Variants of a nanobody against a DUF1579 domain-containing protein from Sphingomonas

The target is a DUF1579 domain-containing protein from the bacterium Sphingomonas; DUF marks a domain of unknown function. The sequence used here may be one domain of a longer protein.

Target sequence: MSADDVRDLSGAWHGIFNYPHSAPPTDFEATINDSAGALVGSITEVDPITGETLTATLDGGRTGTRVHFTKYYEADDENFDTVFYEGQVAEDGLEIHGRWNIPGAWSGSFIMIRAKGAEATIEAGIAQTVR

The site combines β-strands and loops. Its strands offer aromatic and aliphatic side chains (F17, L54, Y73, V83, Y85, W100, I102, W106) alongside charged ones (D47, E52, K71). Its loops include the stretch Y19 to P24, the P48-I49-T50 turn, A75, and the segment N79 to D81.

The binder is a nanobody, a single antibody domain that contacts its target mainly through three loops, CDR1 to CDR3. Residues in both proteins are numbered sequentially along the chains shown.

Starting binder: QVKLQESGGGLVQPGGSLRLSCASSVPISLFFNMGWYRQAPGKQRELVAGISRDGSTNYADSVKGRFTISRDDAKNTVFLQMNSLTTEDTAVYYCNAKRYRGGKELEYWGQGTQVTVSS

Backbone model:
Amino acid sequence: MSADDVRDLSGAWHGIFNYPHSAPPTDFEATINDSAGALVGSITEVDPITGETLTATLDGGRTGTRVHFTKYYEADDENFDTVFYEGQVAEDGLEIHGRWNIPGAWSGSFIMIRAKGAEATIEAGIAQTVR
Amino acid sequence: QVKLQESGGGLVQPGGSLRLSCASSVPISLFFNMGWYRQAPGKQRELVAGISRDGSTNYADSVKGRFTISRDDAKNTVFLQMNSLTTEDTAVYYCNAKRYRGGKELEYWGQGTQVTVSS
Repeated sequence: MSADDVRDLSGAWHGIFNYPHSAPPTDFEATINDSAGALVGSITEVDPITGETLTATLDGGRTGTRVHFTKYYEADDENFDTVFYEGQVAEDGLEIHGRWNIPGAWSGSFIMIRAKGAEATIEAGIAQTVR
Repeated sequence: QVKLQESGGGLVQPGGSLRLSCASSVPISLFFNMGWYRQAPGKQRELVAGISRDGSTNYADSVKGRFTISRDDAKNTVFLQMNSLTTEDTAVYYCNAKRYRGGKELEYWGQGTQVTVSS
């Protein structure tokens, strides 16, 4: 597999991001289309208090192992923030780590992991074996 | 959806004690901060005590050494132990909780419980 193939970010991702002040982590699901480094996609988050799904779109770019994208929450009646993400793709192409920022407000960390790899492990039962 | 219900207020003599409770309709581990505020007639609402998700606490200078905030995540409840009460502690006490949603900070308030310190 060439370096460009490993760095292609197309696919499904499981992610976690952290707010400051020891807030609980937020899980999210992302689907990315990577067309020669041009990124577009969607994100969903489940609000753990209400059970409601928050949806967002993303767009951005990848240059080598560097990734940047902007997340735009889709809101009906509320003015949600636009969030800037910057990170690095791991050498195996299976993880992205970095930071997010809302200018003038706060920032935090995030990680994304390929969803298909995790799903395949669970279906095989290997991760489900009690130790 | 989030509901904060205060209890434990009432009438007490100077030098006495009260314990306030704030029960949450959702796990309190989902808030990054909870606390107690109070408002006396004709005065601004003021912070009394706060407790973060990691257990760190902070207090207004006027209550340090007399009041203790604590949390019980299993009961989804935050407490305020108030000792050595004076008439200056008379106020409506409000429970507060804060969380993040969609990049925004959200704040929730209870209805308040009256504390009256009187001879």

In the starting model, CDR1 residues L30 and F32 lie against the target's P48-I49 and H21-A23, respectively. In CDR2, R53 and D54 hydrogen-bond around S22. In CDR3, R99 and R101 pair with acidic D47 and E52, Y100 sits among Y19, P20, A23 and W106, and K104 pairs with D81.

Structures and outcomes alike are computed, not measured: each binding change reflects how favorably a structure prediction model rates that variant's interface. Whether any of these proteins really binds is unknown. Each variant is compared with the parent, the best design so far.

1. The first variant joins two CDR3 substitutions, Y100F + G102M. It is a better predicted binder than the parent, by a clear margin. F100 gives up the hydroxyl and its hydrogen bond to the target's H21, but keeps the packing on Y19, P20, A23 and W106 and now packs on H21 too. G102 has only marginal contacts; M102 packs on L54 and Y73. The added nonpolar surface probably helps, though the pair doesn't show which substitution matters. Both are carried forward.

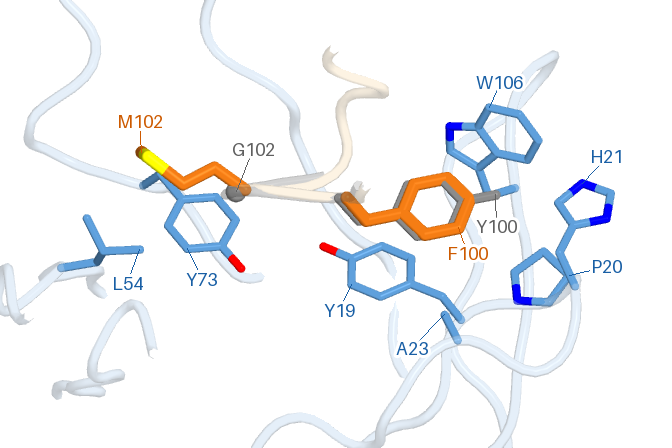
Close-up of Y100F + G102M near target residues Y19, P20, H21, A23, L54, Y73 and W106, with the old side chains gray, the new ones orange and the target's residues blue. Only one of the repeated predictions is pictured each time, with dashes for its possible hydrogen bonds; the text goes by what most predictions agree on, which may be fewer bonds.

2. Next comes K104N, also in CDR3. Predicted affinity decreases greatly. In the parent, the K104 side chain hydrogen-bonds to the backbone of the target's N79 and packs on D81. N104 is not placed with any confidence. Asparagine is shorter and uncharged, so it is probably a poor substitute beside an acidic residue. The parent stays as it was.

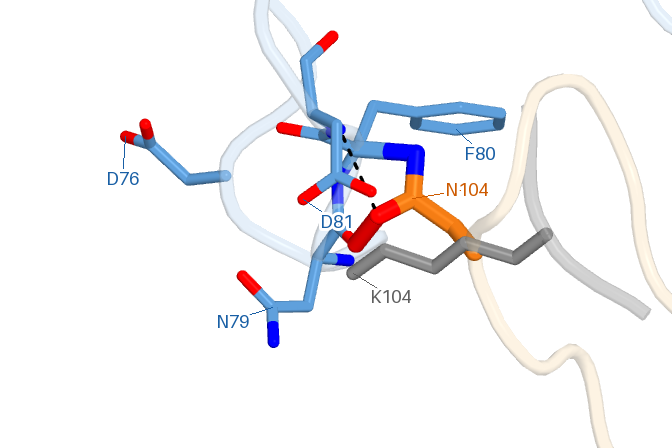
Close-up of K104N near target residues D76, N79, F80 and D81.

3. V26P + F32L changes CDR1 at two points. The pair is computed to be strongly unfavorable. V26 packs on the target's I49 and F32 on H21 and A23; in the variant, neither replacement has a reliable position. Leucine is still nonpolar but lacks the aromatic ring, while proline restricts the backbone, and either change could contribute. The parent is kept.

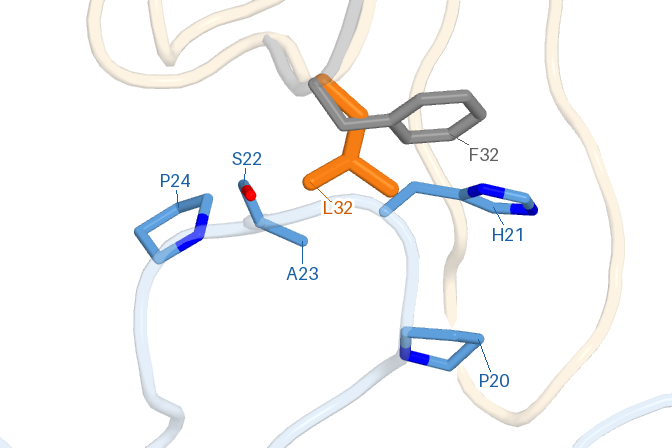
Close-up of F32L, with the variant laid onto the earlier design's pose, near target residues P20, H21, S22, A23 and P24.

4. In CDR2, R53L + D54E replaces a charged residue with a nonpolar one and lengthens an acid. This variant is a much poorer predicted binder. R53 had hydrogen-bonded to the backbone of the target's S22 and packed on A23 and P24; L53 makes only faint contact there. E54 still packs on S22 but loses D54's hydrogen bond to it, and V2 leaves I49. The lost polar contacts probably matter, but the two effects can't be separated. Neither substitution is kept.

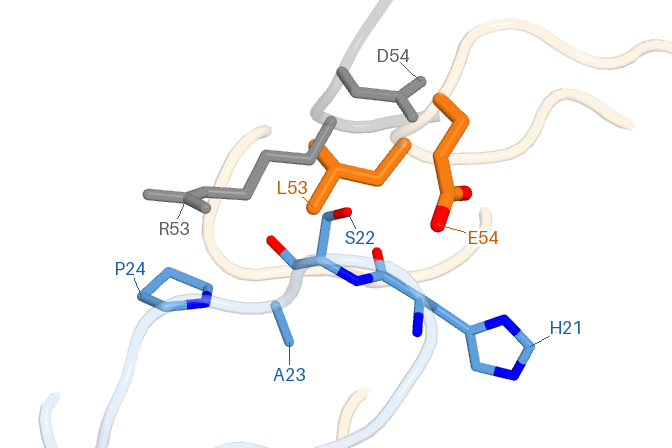
Close-up of R53L + D54E near target residues H21, S22, A23 and P24.

5. F32E returns to CDR1 with a single substitution. Predicted affinity is far lower. F32's aromatic ring packs on the target's H21 and A23, whereas E32 cannot be placed confidently. A negative charge is likely a poor replacement for a ring in this contact. The parent is unchanged.

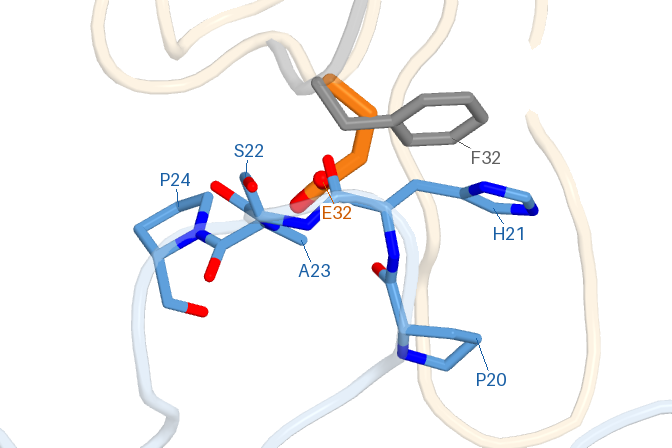
Close-up of F32E, with the variant laid onto the earlier design's pose, near target residues P20, H21, S22, A23 and P24.

6. F100T + G103A alters two CDR3 positions. It is computed to be highly unfavorable. F100 packs on Y19, P20, H21, A23 and W106 of the target, and G103's backbone hydrogen-bonds to Y19 and W106. The model is unsure where T100 and A103 go. Threonine is smaller and has no ring, a plausible reason for some of the loss, but the share due to G103A is unknown. The parent stands.

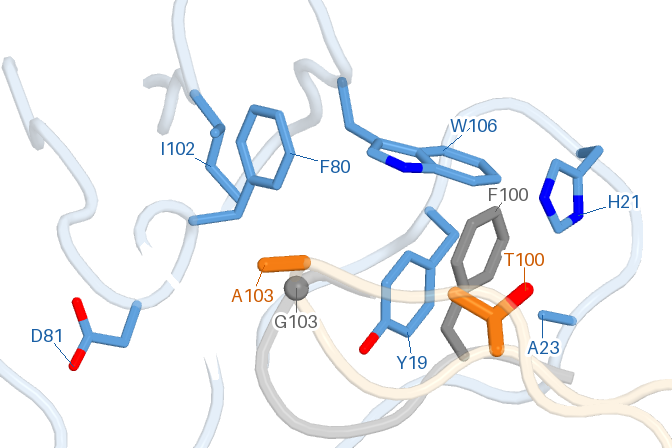
Close-up of F100T + G103A near target residues Y19, H21, A23, F80, D81, I102 and W106.

7. R53V + M102S pairs a CDR2 substitution with one in CDR3. The result is a far poorer predicted binder. V53 packs on S22 but loses R53's hydrogen bond to that residue's backbone and its packing on A23 and P24. S102 gains hydrogen bonds to Y19 and E45, and packs on Y73 and F80 but no longer on L54. D54 also loses its contacts with S22. The new polar contacts evidently don't compensate, perhaps because both replacements are smaller. Neither is adopted.

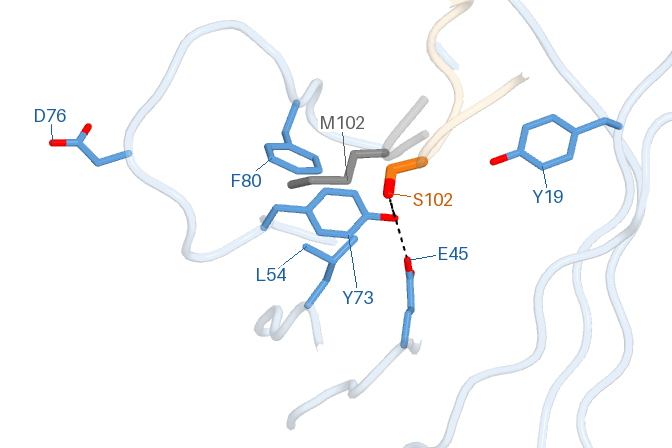
Close-up of M102S near target residues Y19, E45, L54, Y73, D76 and F80.

8. L30E + F32L is another CDR1 pair. Predicted affinity drops sharply. L30 packs on the target's P48 and I49, and F32 on H21 and A23; both replacements lack a dependable position. Putting a charge where leucine met nonpolar side chains is a likely problem, but F32L may contribute as well. The parent remains.

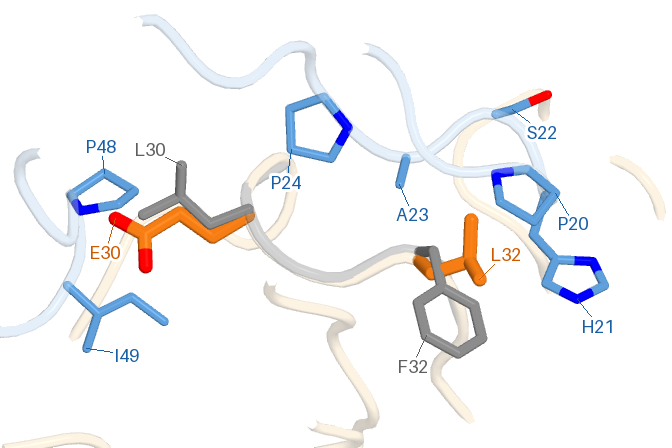
Close-up of L30E + F32L, with the variant laid onto the earlier design's pose, near target residues P20, H21, S22, A23, P24, P48 and I49.

9. G103Y puts a large aromatic side chain into CDR3 where there was none. It is computed to be favorable, a clear gain over the parent. Y103 packs on F17, Y19, Y73, V83, W100 and I102 of the target and hydrogen-bonds to K71 and Y85, while its backbone keeps the bond to Y19 but not the one to W106. K104 now forms a salt bridge with D81. R53 loses its hydrogen bond to S22, and D54 now bonds to S22 through its backbone rather than its side chain. A ring with a hydroxyl plausibly suits this mix of nonpolar and polar neighbors. G103Y joins Y100F and G102M in the parent.

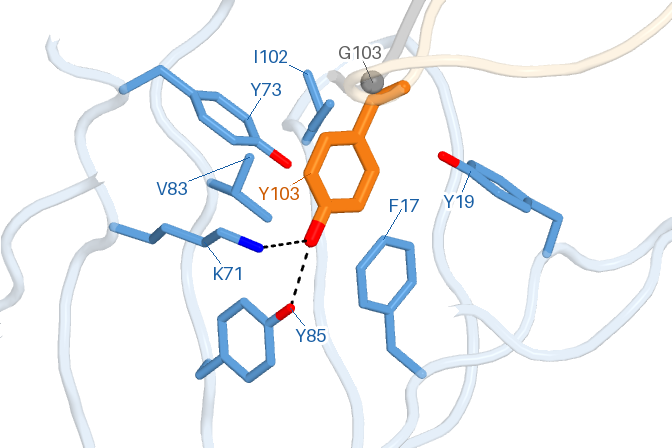
Close-up of G103Y near target residues F17, Y19, K71, Y73, V83, Y85 and I102.

10. D54H is a single CDR2 substitution. Predicted affinity is much lower. H54 packs on the target's S22 but lacks the backbone hydrogen bond that D54 made to it. R53 regains its bond to the backbone of S22 and loses its packing on A23. Losing D54's bond may be part of the cost, though the contacts alone hardly account for so large a drop. D54 is retained.

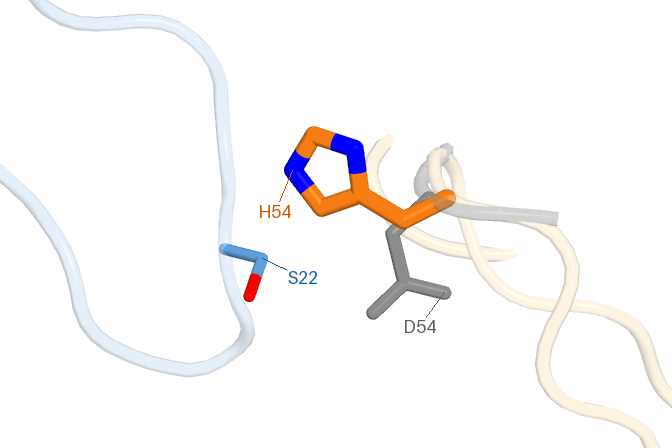
Close-up of D54H near target residue S22.

11. R101V removes a positive charge from CDR3. Predicted affinity is essentially unchanged. R101 forms salt bridges with the target's D47 and E52; V101 only grazes Y19, D47 and L54. The loss of two salt bridges would suggest a penalty, so the contacts don't explain this result. R99 still pairs with D47, which may soften the effect. With no gain, the parent keeps R101.

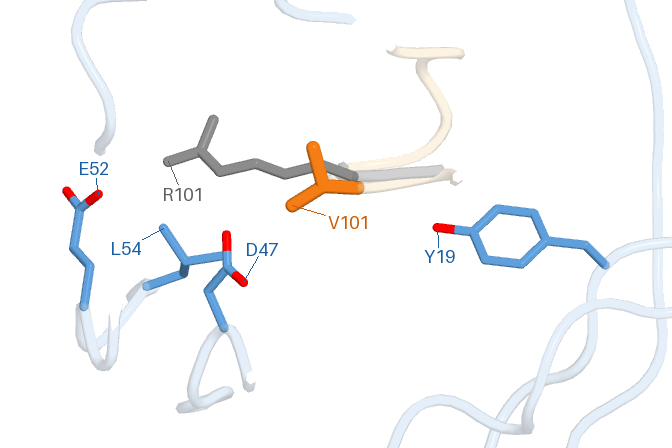
Close-up of R101V near target residues Y19, D47, E52 and L54.

12. R53I + Y103L places a branched aliphatic residue in CDR2 and another in CDR3. This is a much poorer predicted binder. I53 keeps S22 and P24 but loses A23. L103 still packs on F17, Y19, V83, W100 and I102, but not on Y73, and the hydrogen bonds to K71 and Y85 are gone. Leucine has neither ring nor hydroxyl, a likely part of the loss, although R53I is not ruled out. Both positions stay as in the parent.

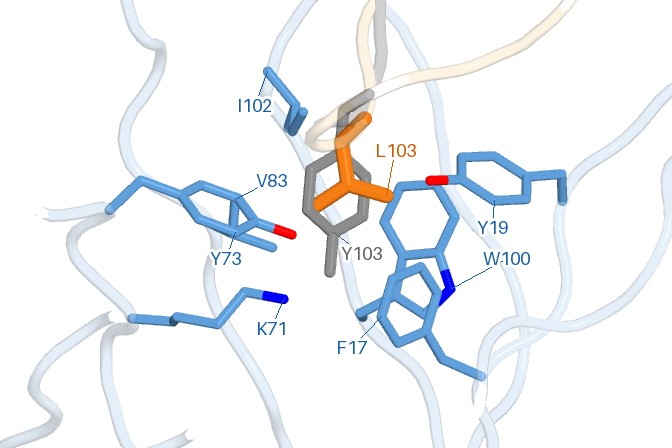
Close-up of Y103L near target residues F17, Y19, K71, Y73, V83, W100 and I102.

13. L30Y + R101P combines CDR1 and CDR3 substitutions. It is computed to be very unfavorable. Y30 keeps P48 and I49 and adds P24. P101 loses the salt bridges to D47 and E52, packs on Y19, I102 and W106, and the whole binding pose shifts. Since R101V costs little, lost charge alone is an unlikely cause; proline's rigidity may disturb the loop, but L30Y is not excluded. The parent is kept.

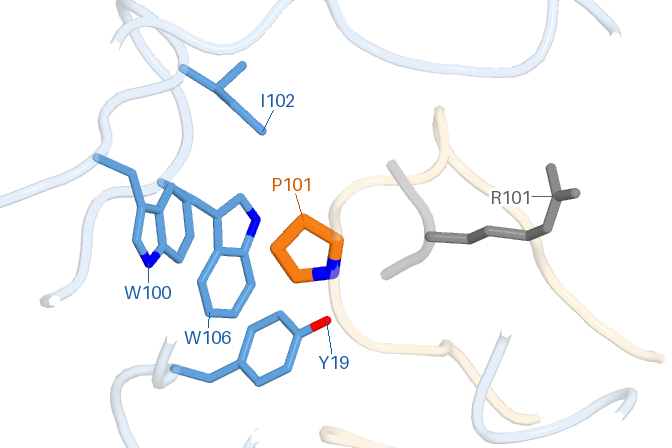
Close-up of R101P, with the old binder laid onto the new pose, near target residues Y19, W100, I102 and W106.

14. D54Y tries a large aromatic residue in CDR2. Predicted affinity decreases greatly. Y54 packs on the target's S22 but loses the backbone hydrogen bond to it. R53 regains its bond to the backbone of S22, and Y103 adds contacts with K71 and W106, yet these don't offset the change. As with D54H, the missing bond is a possible but incomplete explanation. The parent stands.

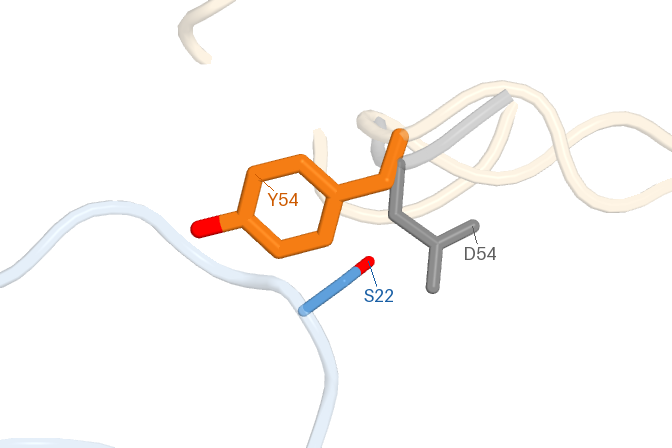
Close-up of D54Y near target residue S22.

15. D54K reverses the charge at the same position. The variant is a far poorer predicted binder. K54 also packs on S22 without the backbone hydrogen bond, while R53 bonds to the backbone of S22 and Y103's backbone bonds to W106. Histidine, tyrosine and lysine differ in size and charge but share that one loss, which makes it the simplest suspect. D54 remains.

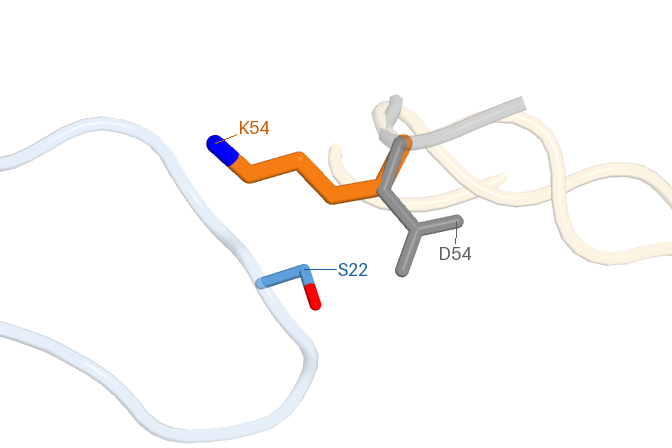
Close-up of D54K near target residue S22.

16. F31E + R99M changes CDR1 and the start of CDR3. Predicted affinity falls by a large amount. F31 packs on the target's I49, and R99 packs there too while forming a salt bridge with D47; neither new side chain is positioned with confidence. E31 brings charge to a nonpolar contact and M99 cannot pair with D47, so either may be to blame. Neither is carried forward.

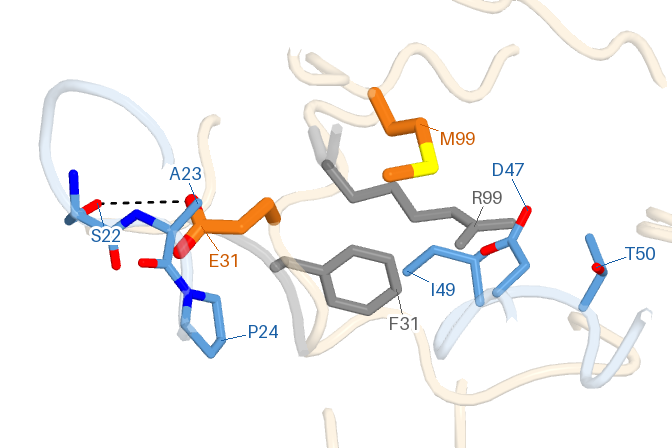
Close-up of F31E + R99M near target residues S22, A23, P24, D47, I49 and T50.

17. F100Y restores the starting residue at this CDR3 position, now beside M102 and Y103. Predicted affinity is about the same as the parent's. Y100 regains the hydrogen bond to the target's H21 and still packs on Y19, A23 and W106. The bond gained and the packing on H21 lost may roughly cancel. F100 is retained.

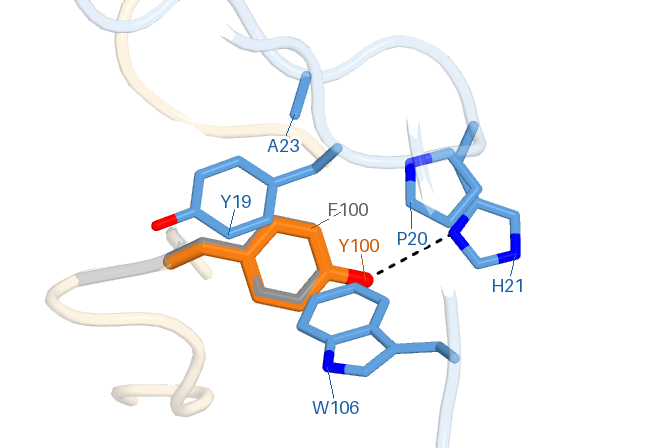
Close-up of F100Y near target residues Y19, P20, H21, A23 and W106.

The overall best design therefore carries Y100F, G102M and G103Y, and its predicted affinity is far higher than that of the starting binder.

Final binder: QVKLQESGGGLVQPGGSLRLSCASSVPISLFFNMGWYRQAPGKQRELVAGISRDGSTNYADSVKGRFTISRDDAKNTVFLQMNSLTTEDTAVYYCNAKRFRMYKELEYWGQGTQVTVSS

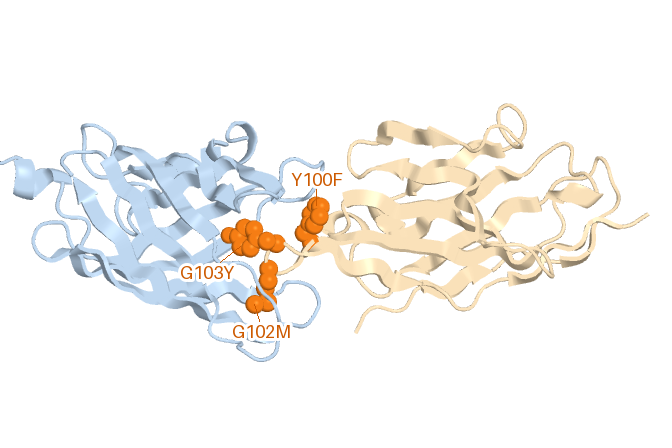
The whole final complex, with the target pale blue, the binder pale orange and the side chains that differ from the start shown as orange spheres.

What this target wants, as far as the predictions favor anything, is a CDR3 that covers its aromatic strands. Position 103 favors tyrosine, which fills the nonpolar surface and also bonds to K71 and Y85; leucine fares badly there, though only alongside R53I. Position 100 accepts phenylalanine or tyrosine about equally, so the ring seems to matter more than the hydroxyl. Methionine at 102 suits L54 and Y73, but it arrived with Y100F and was never tested alone.

Around this core, K104 should stay long and positive beside D81. R99 is best kept for D47, with the doubt that it was changed only together with F31. R101 is more flexible: valine is tolerated, while proline came with a shifted pose and a second substitution.

In CDR1, F32 should remain aromatic, and glutamate there is clearly disfavored. Acidic residues at 30 and 31, facing I49, also look unwise, though each was tried only in a pair. In CDR2, D54 is the firmest requirement, since every replacement tried is much worse, including glutamate in a pair. R53 is better left alone, because leucine, valine and isoleucine all appear in poor variants, but always with a partner that could share the blame.